The target is a class II aldolase/adducin family protein from Methanobrevibacter, and the sequence used here may be a single domain of it.

Target sequence: MNDDVSKLIEVCNNIYDRQLVSGKSGNVSIRLGDYIAITPTLKPINGLNEKEIVLVDMDGNSLTNGDPSSEVGMHLGIYKKRDDINAIIHTHSPYATGFSFNYEKLKILEDYSKFYNINLSSVDYENPGSKELALKASEKIIKNDALILKKHGILCAGKNLKETESLIIFIEESAKTKFISIMLNSVKDIE

The binder is a minibinder of 63 residues, starting from: MLKIKQENLDEFDKLSPKKQKKFKEAFDEAVELLINGMSSKSQEDKDHTGNVIFEDLLELFNS

Predicted starting complex, target first:
Amino acid sequence: MNDDVSKLIEVCNNIYDRQLVSGKSGNVSIRLGDYIAITPTLKPINGLNEKEIVLVDMDGNSLTNGDPSSEVGMHLGIYKKRDDINAIIHTHSPYATGFSFNYEKLKILEDYSKFYNINLSSVDYENPGSKELALKASEKIIKNDALILKKHGILCAGKNLKETESLIIFIEESAKTKFISIMLNSVKDIE
Amino acid sequence: MLKIKQENLDEFDKLSPKKQKKFKEAFDEAVELLINGMSSKSQEDKDHTGNVIFEDLLELFNS
Repeated sequence: MNDDVSKLIEVCNNIYDRQLVSGKSGNVSIRLGDYIAITPTLKPINGLNEKEIVLVDMDGNSLTNGDPSSEVGMHLGIYKKRDDINAIIHTHSPYATGFSFNYEKLKILEDYSKFYNINLSSVDYENPGSKELALKASEKIIKNDALILKKHGILCAGKNLKETESLIIFIEESAKTKFISIMLNSVKDIE
Repeated sequence: MLKIKQENLDEFDKLSPKKQKKFKEAFDEAVELLINGMSSKSQEDKDHTGNVIFEDLLELFNS
């Protein structure tokens, strides 16, 4: 319990330091048997202590003090669809999210995922925190490990926090690498 | 309007006039490519994305 929650907090600090989240954006959870541990609502995820992490049962009941992330429904829906998923990370990754607002740019990310054998799909826009978003994400996760939540952010699900963190970082770094390549071709004579 | 952090503006001010001109061209293109379509995102998310791009371009122009 405490070791798993400490690892969750460490991942939250890492994705914050990598600027994948800002302000109160982003949420991270892990499966703990019949419960999940998830980041709280309305708080920055960097610098959290263990008492601020919320335990939630699979029916959505909070088992500890505090209110879970507003995206807890999406996390629970995904855990119910895939028993092999034990970690979920959701970010507002700047480059990858930016690409998701334009079909041709989104295709660049999808082509990258195919080249690297990443099971990635996109989810049409639904209001953040909505039941509709949770349902659509839960359907897409059945065959995927990464979801581009169009015009919203990125979600990765995996067997553990370490693999899930590596995947969401890789997706954003791939988007950034492609963006920088485009900019270098457009801005000649940088010296 | 994107709110760029003062420390990023201070680093921009250290670039030569030639680099400042090229930087502005790159940043304006980046805003058009990645930010101007973000109708459903909060201003905080747009500012964050803008500052991430600004910082990354500063690294390119200082490398």

The site on the target combines helical surface, including Pro94, Tyr95, Phe99, Phe101, Lys176, Phe179 and Met183, with loop residues such as Gln19, Ser22 and His92, the strand residue His152 and the C-terminal tail. The binder meets it with its second and third helices and the loop between them.

All structures here are computed, and the effect of each change is inferred from the modelled interface rather than measured. Each variant is made from the best design so far, called the reference, and compared with it.

## Variant 1: histidine 48 to asparagine

Changing histidine 48 to asparagine gives a predicted decrease in binding. In the binder's third helix, His48 hydrogen bonds to the backbone of target Gln19 and rests against Gln19 and Ser22. The variant has no reliable modelled placement. Asparagine can also hydrogen bond, but probably lacks the reach and flat surface of the ring. His48 stays.

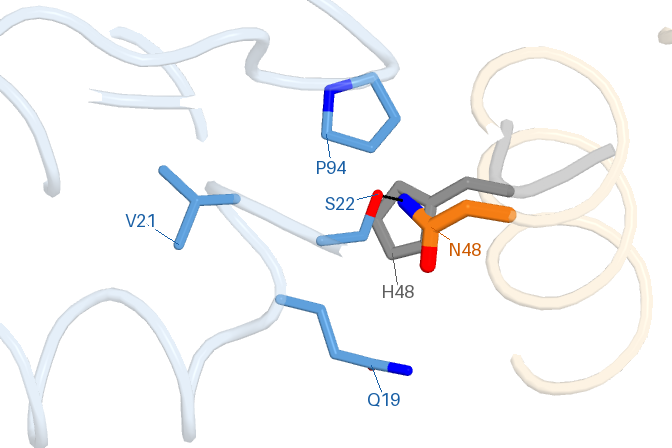
Histidine 48 to asparagine near target Gln19 and Ser22, with the old side chain in gray, the new one in orange and target residues in blue. Dashes in these pictures mark polar contacts in a single prediction; only those that persist from model to model count as bonds in the text.

## Variant 2: threonine 49 to tryptophan

With threonine 49 changed to tryptophan, the predicted hold on the target is far looser than the reference's. Thr49, in the third helix, sits against target Pro94. The tryptophan variant cannot be placed with confidence, which suggests that a bulky indole does not fit the space a small side chain fills. Thr49 is kept.

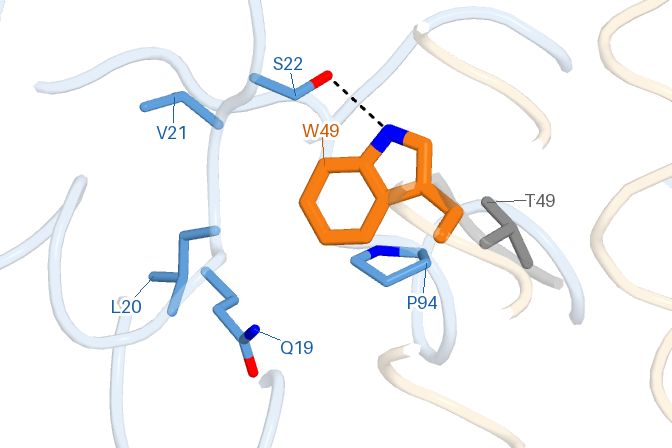
Threonine 49 to tryptophan, with target Gln19, Val21, Ser22 and Pro94.

## Variant 3: leucine 34 to alanine

Computed against the reference, leucine 34 to alanine is negative for binding. From the binder's second helix, Leu34 nestles among target Tyr95, Gly98, Phe99 and Phe179. No dependable arrangement emerges with alanine, whose methyl group would presumably leave this aromatic pocket largely empty. Leu34 remains.

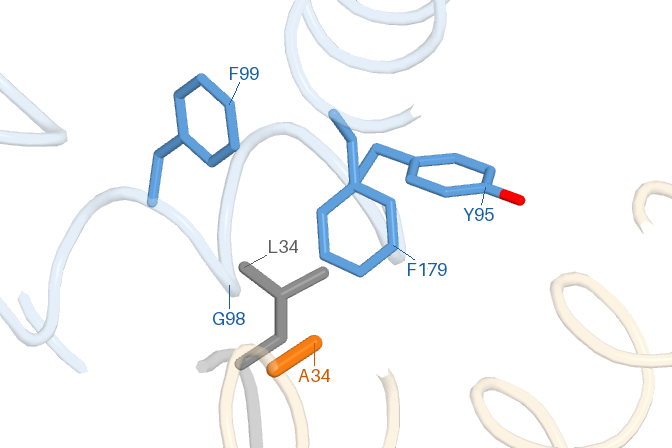
Leucine 34 to alanine, with target Tyr95, Gly98, Phe99 and Phe179.

## Variant 4: alanine 30 to glycine

For alanine 30 to glycine, the prediction is an increase in binding. Ala30, in the second helix, lies against target Phe179, whereas glycine only grazes Phe179 and Met183. Binder Lys18 also loses touch with target Glu191. These contacts do not explain the gain, though removing the methyl group may let the helix settle more comfortably against the target. This variant becomes the reference.

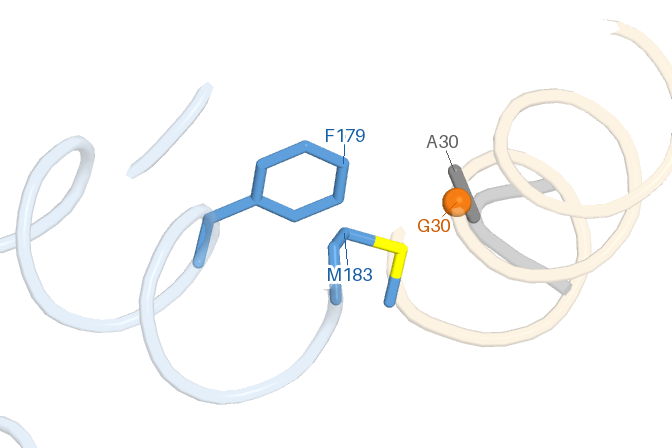
Alanine 30 to glycine, with target Phe179 and Met183.

## Variant 5: lysine 41 to phenylalanine

Judged against the new reference, lysine 41 to phenylalanine loosens the predicted hold. Lys41, in the binder's loop, hydrogen bonds to target His92 and the backbone of His152 while lying along Phe101. Phenylalanine touches Thr97, Phe101, Lys151 and His152 but cannot form those bonds, and neighbouring binder Ser40 loses its contacts with target Tyr125 and Lys151. Added packing apparently does not repay the lost polar interactions. Lys41 stays.

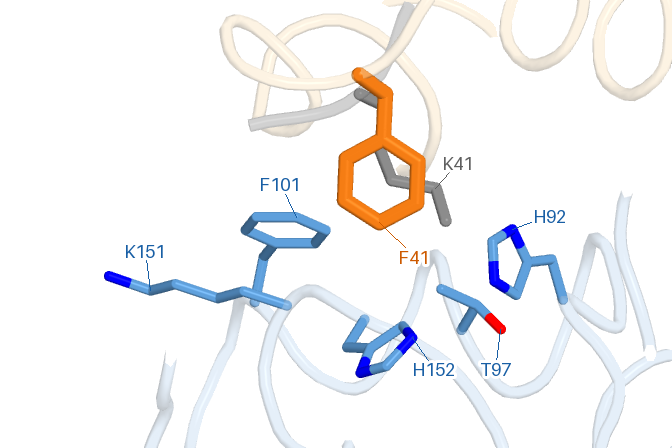
Lysine 41 to phenylalanine, with target His92, Thr97, Phe101, Lys151 and His152.

## Variant 6: glycine 30 to leucine

The computed effect of glycine 30 to leucine on binding is strongly negative. Gly30 just brushes target Phe179 and Met183, and with leucine the complex has no trustworthy placement. Those neighbours would suit leucine chemically, but the order of glycine, then alanine, then leucine suggests there is almost no room between the helix and the target. Gly30 is retained.

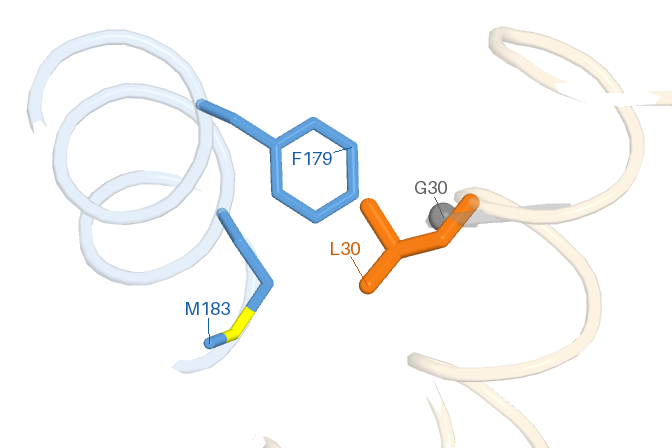
Glycine 30 to leucine, with target Phe179 and Met183.

## Variant 7: lysine 41 to arginine

Lysine 41 to arginine leaves predicted binding about the same. Arginine keeps the hydrogen bond to target His92 and lies against His92, Phe101 and His152. The bond to the His152 backbone goes, while binder Glu44 gains one to the backbone of target Gly23. Taken with the phenylalanine result, this suggests that a long, positively charged hydrogen bond donor suits the position. The reference keeps lysine.

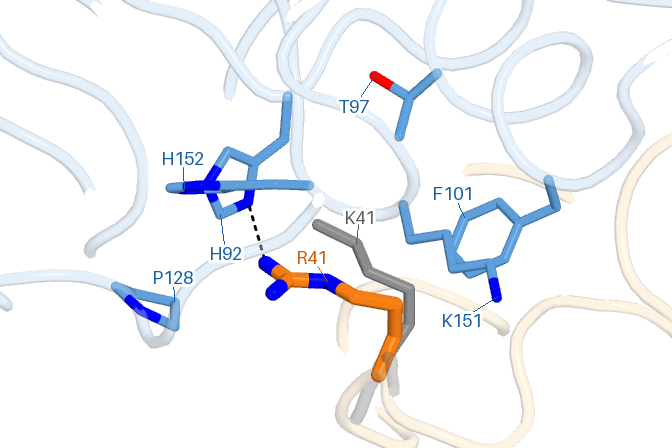
Lysine 41 to arginine, with target His92, Phe101 and His152.

## Variant 8: serine 40 to histidine

With serine 40 changed to histidine, the modelled hold is neither firmer nor looser. Ser40, in the binder's loop, touches target Tyr125 and hydrogen bonds to the backbone of Lys151. Histidine keeps only the Tyr125 contact, and binder Glu44 again bonds to the backbone of target Gly23. The serine's bond therefore seems dispensable, or else is offset by the new one. The change is not carried forward.

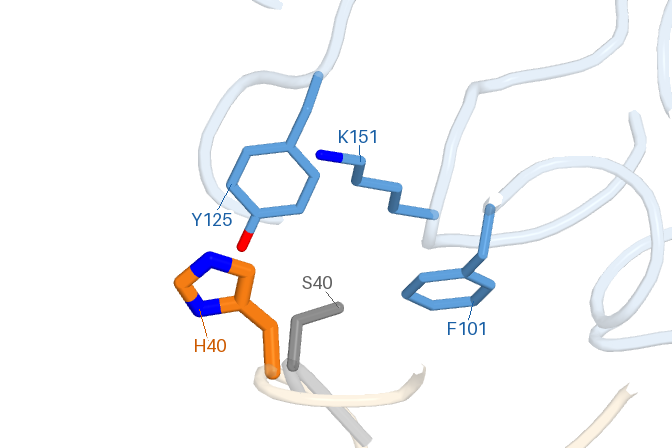
Serine 40 to histidine, with target Phe101, Tyr125 and Lys151.

## Variant 9: glutamate 44 to arginine

Computed against the reference, glutamate 44 to arginine is roughly flat for binding. Glu44, in the third helix, only skims target Ser22 and Gly23, and arginine finds no lasting partner. Binder Lys41 picks up contact with target His152. That a charge reversal matters so little suggests a position at the margin of the interface. Glu44 stays.

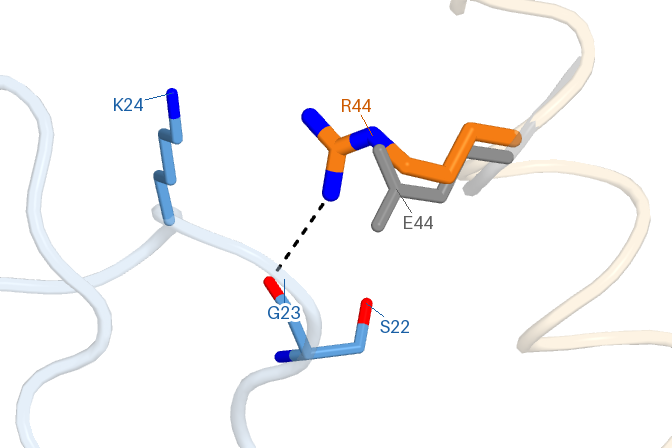
Glutamate 44 to arginine, with target Ser22, Gly23 and Lys24.

## Variant 10: glycine 37 to alanine

Glycine 37 to alanine brings a predicted decrease in binding. At this position in the binder's loop, both residues make only glancing contact with target Phe101, so the contacts offer no explanation. Glycine can adopt backbone angles that are unfavorable for alanine, and the loop may rely on that freedom. Gly37 is kept.

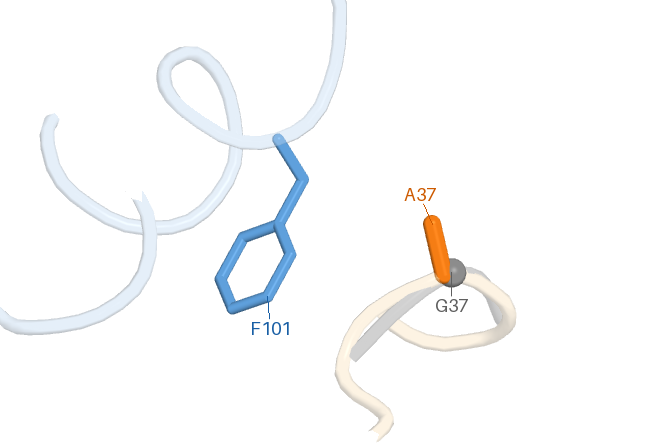
Glycine 37 to alanine, with target Phe101.

## Variant 11: serine 40 to tryptophan

Set against the reference, serine 40 to tryptophan has a looser predicted hold. Tryptophan gives up the serine's contacts with target Tyr125 and Lys151 and lies against Thr97 instead. Farther off, binder Lys19 and Lys22 gain contact with target Glu191 and Val187, respectively. Histidine loses the Lys151 bond without penalty, so the likelier cause is the indole's bulk or its move away from Tyr125. Ser40 remains.

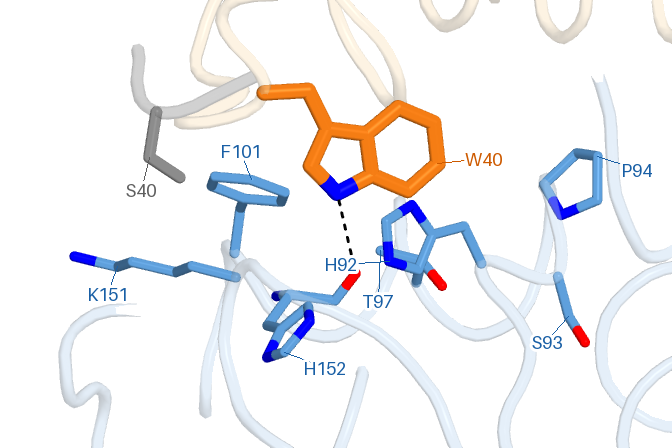
Serine 40 to tryptophan, with target His92, Thr97, Phe101 and Lys151.

## Variant 12: aspartate 56 to leucine

The computed outcome of aspartate 56 to leucine is strongly negative for binding. Asp56, in the third helix, fits against target Tyr95 and Lys176, forming a hydrogen bond with the first and a salt bridge with the second. The leucine variant yields no convincing complex. Leucine is broadly similar in shape, so the missing carboxylate is the probable cause. Asp56 stays.

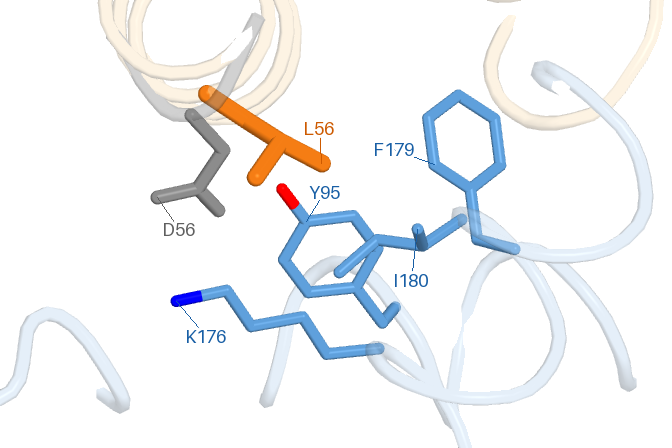
Aspartate 56 to leucine, with target Tyr95, Lys176 and Phe179.

## Variant 13: aspartate 45 to glutamate

For aspartate 45 to glutamate, predicted binding increases. Asp45, in the third helix, hydrogen bonds to target His92 in the starting design, but in the current reference it hardly reaches His92 or Ser22. Glutamate both bonds to His92 and rests against it, and binder Lys41 gains contact with target His152. The extra methylene appears to bring the carboxylate within comfortable range. This variant, with Gly30 and Glu45, becomes the reference.

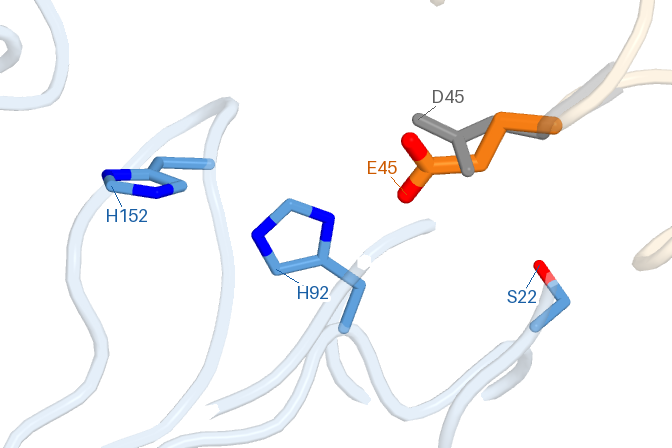
Aspartate 45 to glutamate, with target Ser22, His92 and His152.

## Variant 14: glutamate 45 to isoleucine

Judged against that reference, glutamate 45 to isoleucine makes the predicted hold far looser. Isoleucine cannot hydrogen bond to target His92 and only grazes His92, Thr97 and His152. Nearby, binder Ser40 loses its bond to the target Lys151 backbone, and binder Lys41 loses its bond to His92 and its contact with Phe101. A new contact between binder His48 and target Pro94 does not compensate. Glu45 seems to support a whole polar network, and it is kept.

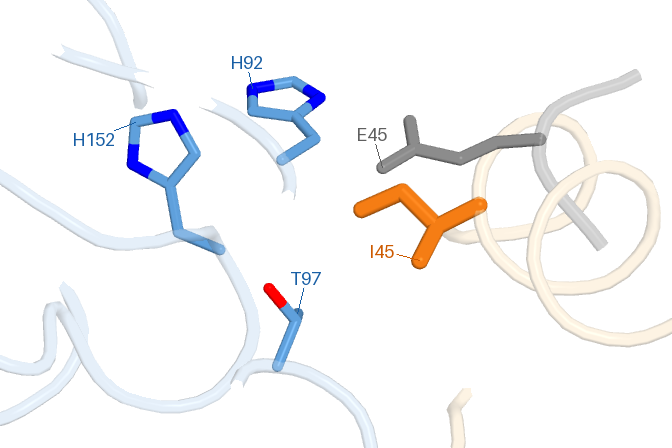
Glutamate 45 to isoleucine, with target His92, Thr97 and His152.

## Variant 15: glutamate 29 to leucine

Glutamate 29 to leucine computes as positive for binding. Glu29, in the second helix, touches target Met183 and hydrogen bonds to Ser186. Leucine trades that bond for packing against both Ile182 and Met183. Binder Glu25 and Ala26 gain contact with target Val187 and Met183, respectively, while binder Leu60 leaves target Leu184. A nonpolar side chain plausibly matches this greasy stretch of target helix better than a carboxylate does. Leu29 joins Gly30 and Glu45 in the new reference.

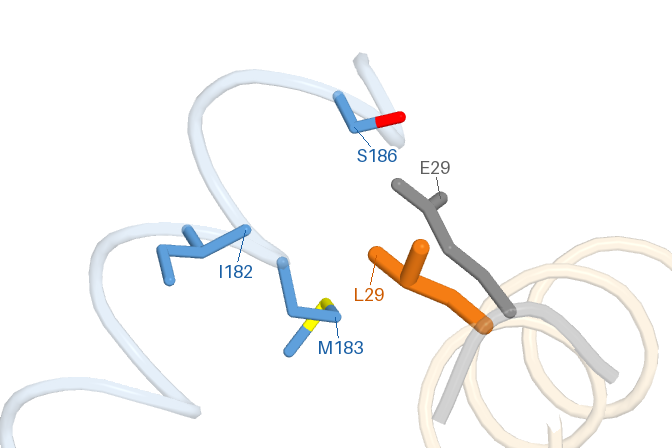
Glutamate 29 to leucine, with target Ile182, Met183 and Ser186.

## Variant 16: leucine 34 to glutamine

Leucine 34 to glutamine gives a large predicted decrease in binding. Glutamine still touches target Gly98 and Phe179 and adds a hydrogen bond to the Tyr95 backbone, but it loses leucine's packing with Tyr95 and Phe99. Binder Glu25, Ala26 and Glu45 also lose packing against the target. Together with the alanine result, this suggests the pocket needs a side chain that is both sizeable and nonpolar. Leu34 stays.

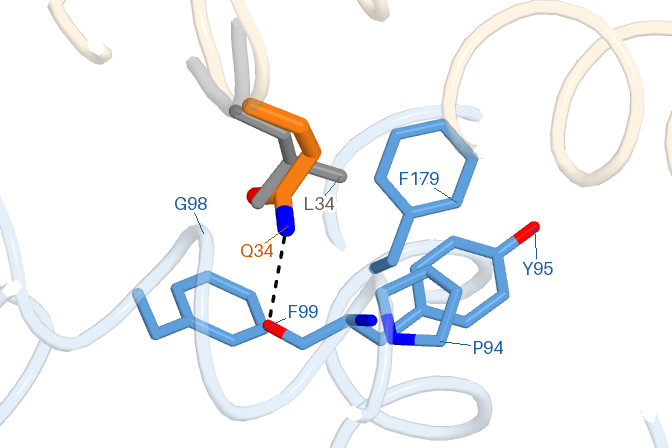
Leucine 34 to glutamine, with target Tyr95, Gly98, Phe99 and Phe179.

## Variant 17: leucine 29 to methionine

With leucine 29 changed to methionine, the modelled hold is looser. Methionine keeps contact with target Met183 but touches Ser186 in place of Ile182. Binder Ala26 loses Met183, although binder Leu33 gains target Phe99. Being nonpolar is apparently not enough: of the residues tried here, only the branched leucine packs against Ile182, which may be its advantage. Leu29 is retained.

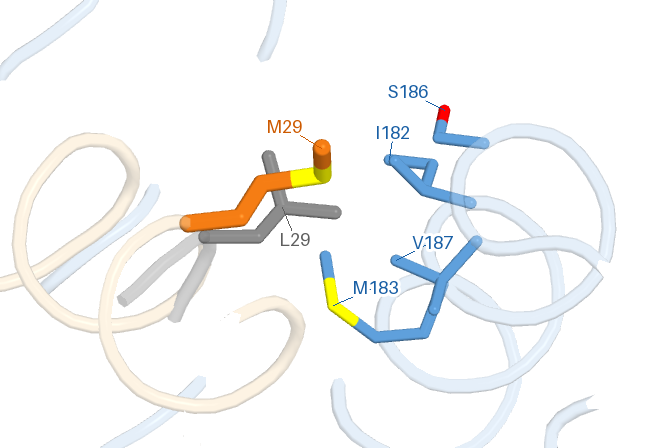
Leucine 29 to methionine, with target Ile182, Met183 and Ser186.

## The final design

The best design overall is variant 15, which combines alanine 30 to glycine, aspartate 45 to glutamate and glutamate 29 to leucine. It is predicted to bind far better than the starting design, and its interface is modelled with confidence.

Final sequence: MLKIKQENLDEFDKLSPKKQKKFKEAFDLGVELLINGMSSKSQEEKDHTGNVIFEDLLELFNS

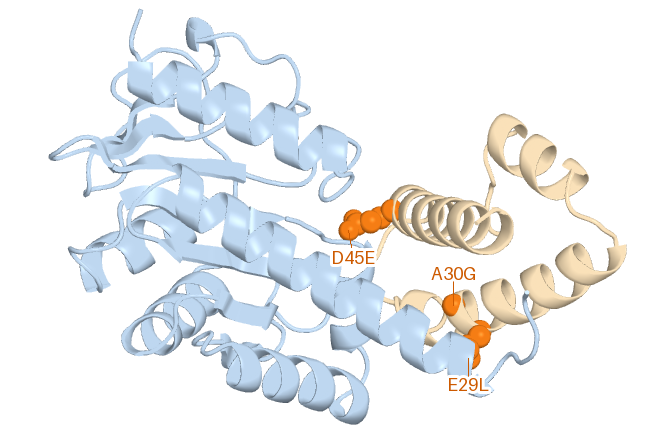
The whole final complex, with the target in pale blue, the binder in pale orange and the side chains that differ from the start as orange spheres.

## What the target wants from a binder

Along the binder's second helix, the predictions favor a close, nonpolar fit. Leu34 fills the pocket of target Tyr95, Gly98, Phe99 and Phe179, Leu29 covers target Ile182 and Met183, and position 30 does best with no side chain at all.

In the binder's loop and third helix, they favor polar groups with the right reach. Lysine or arginine at 41 and glutamate at 45 engage target His92, His48 bonds to the backbone of target Gln19, and Asp56 pairs with target Tyr95 and Lys176. Binder position 44 tolerates either charge, and position 40 accepts serine or histidine.

The predictions weigh against leucine at binder position 30, tryptophan at 40 or 49, and alanine in place of Gly37. They also disfavor shrinking Leu34 or making it polar, swapping Leu29 for methionine or His48 for asparagine, and replacing the charged side chains at 41, 45 or 56 with hydrophobic ones.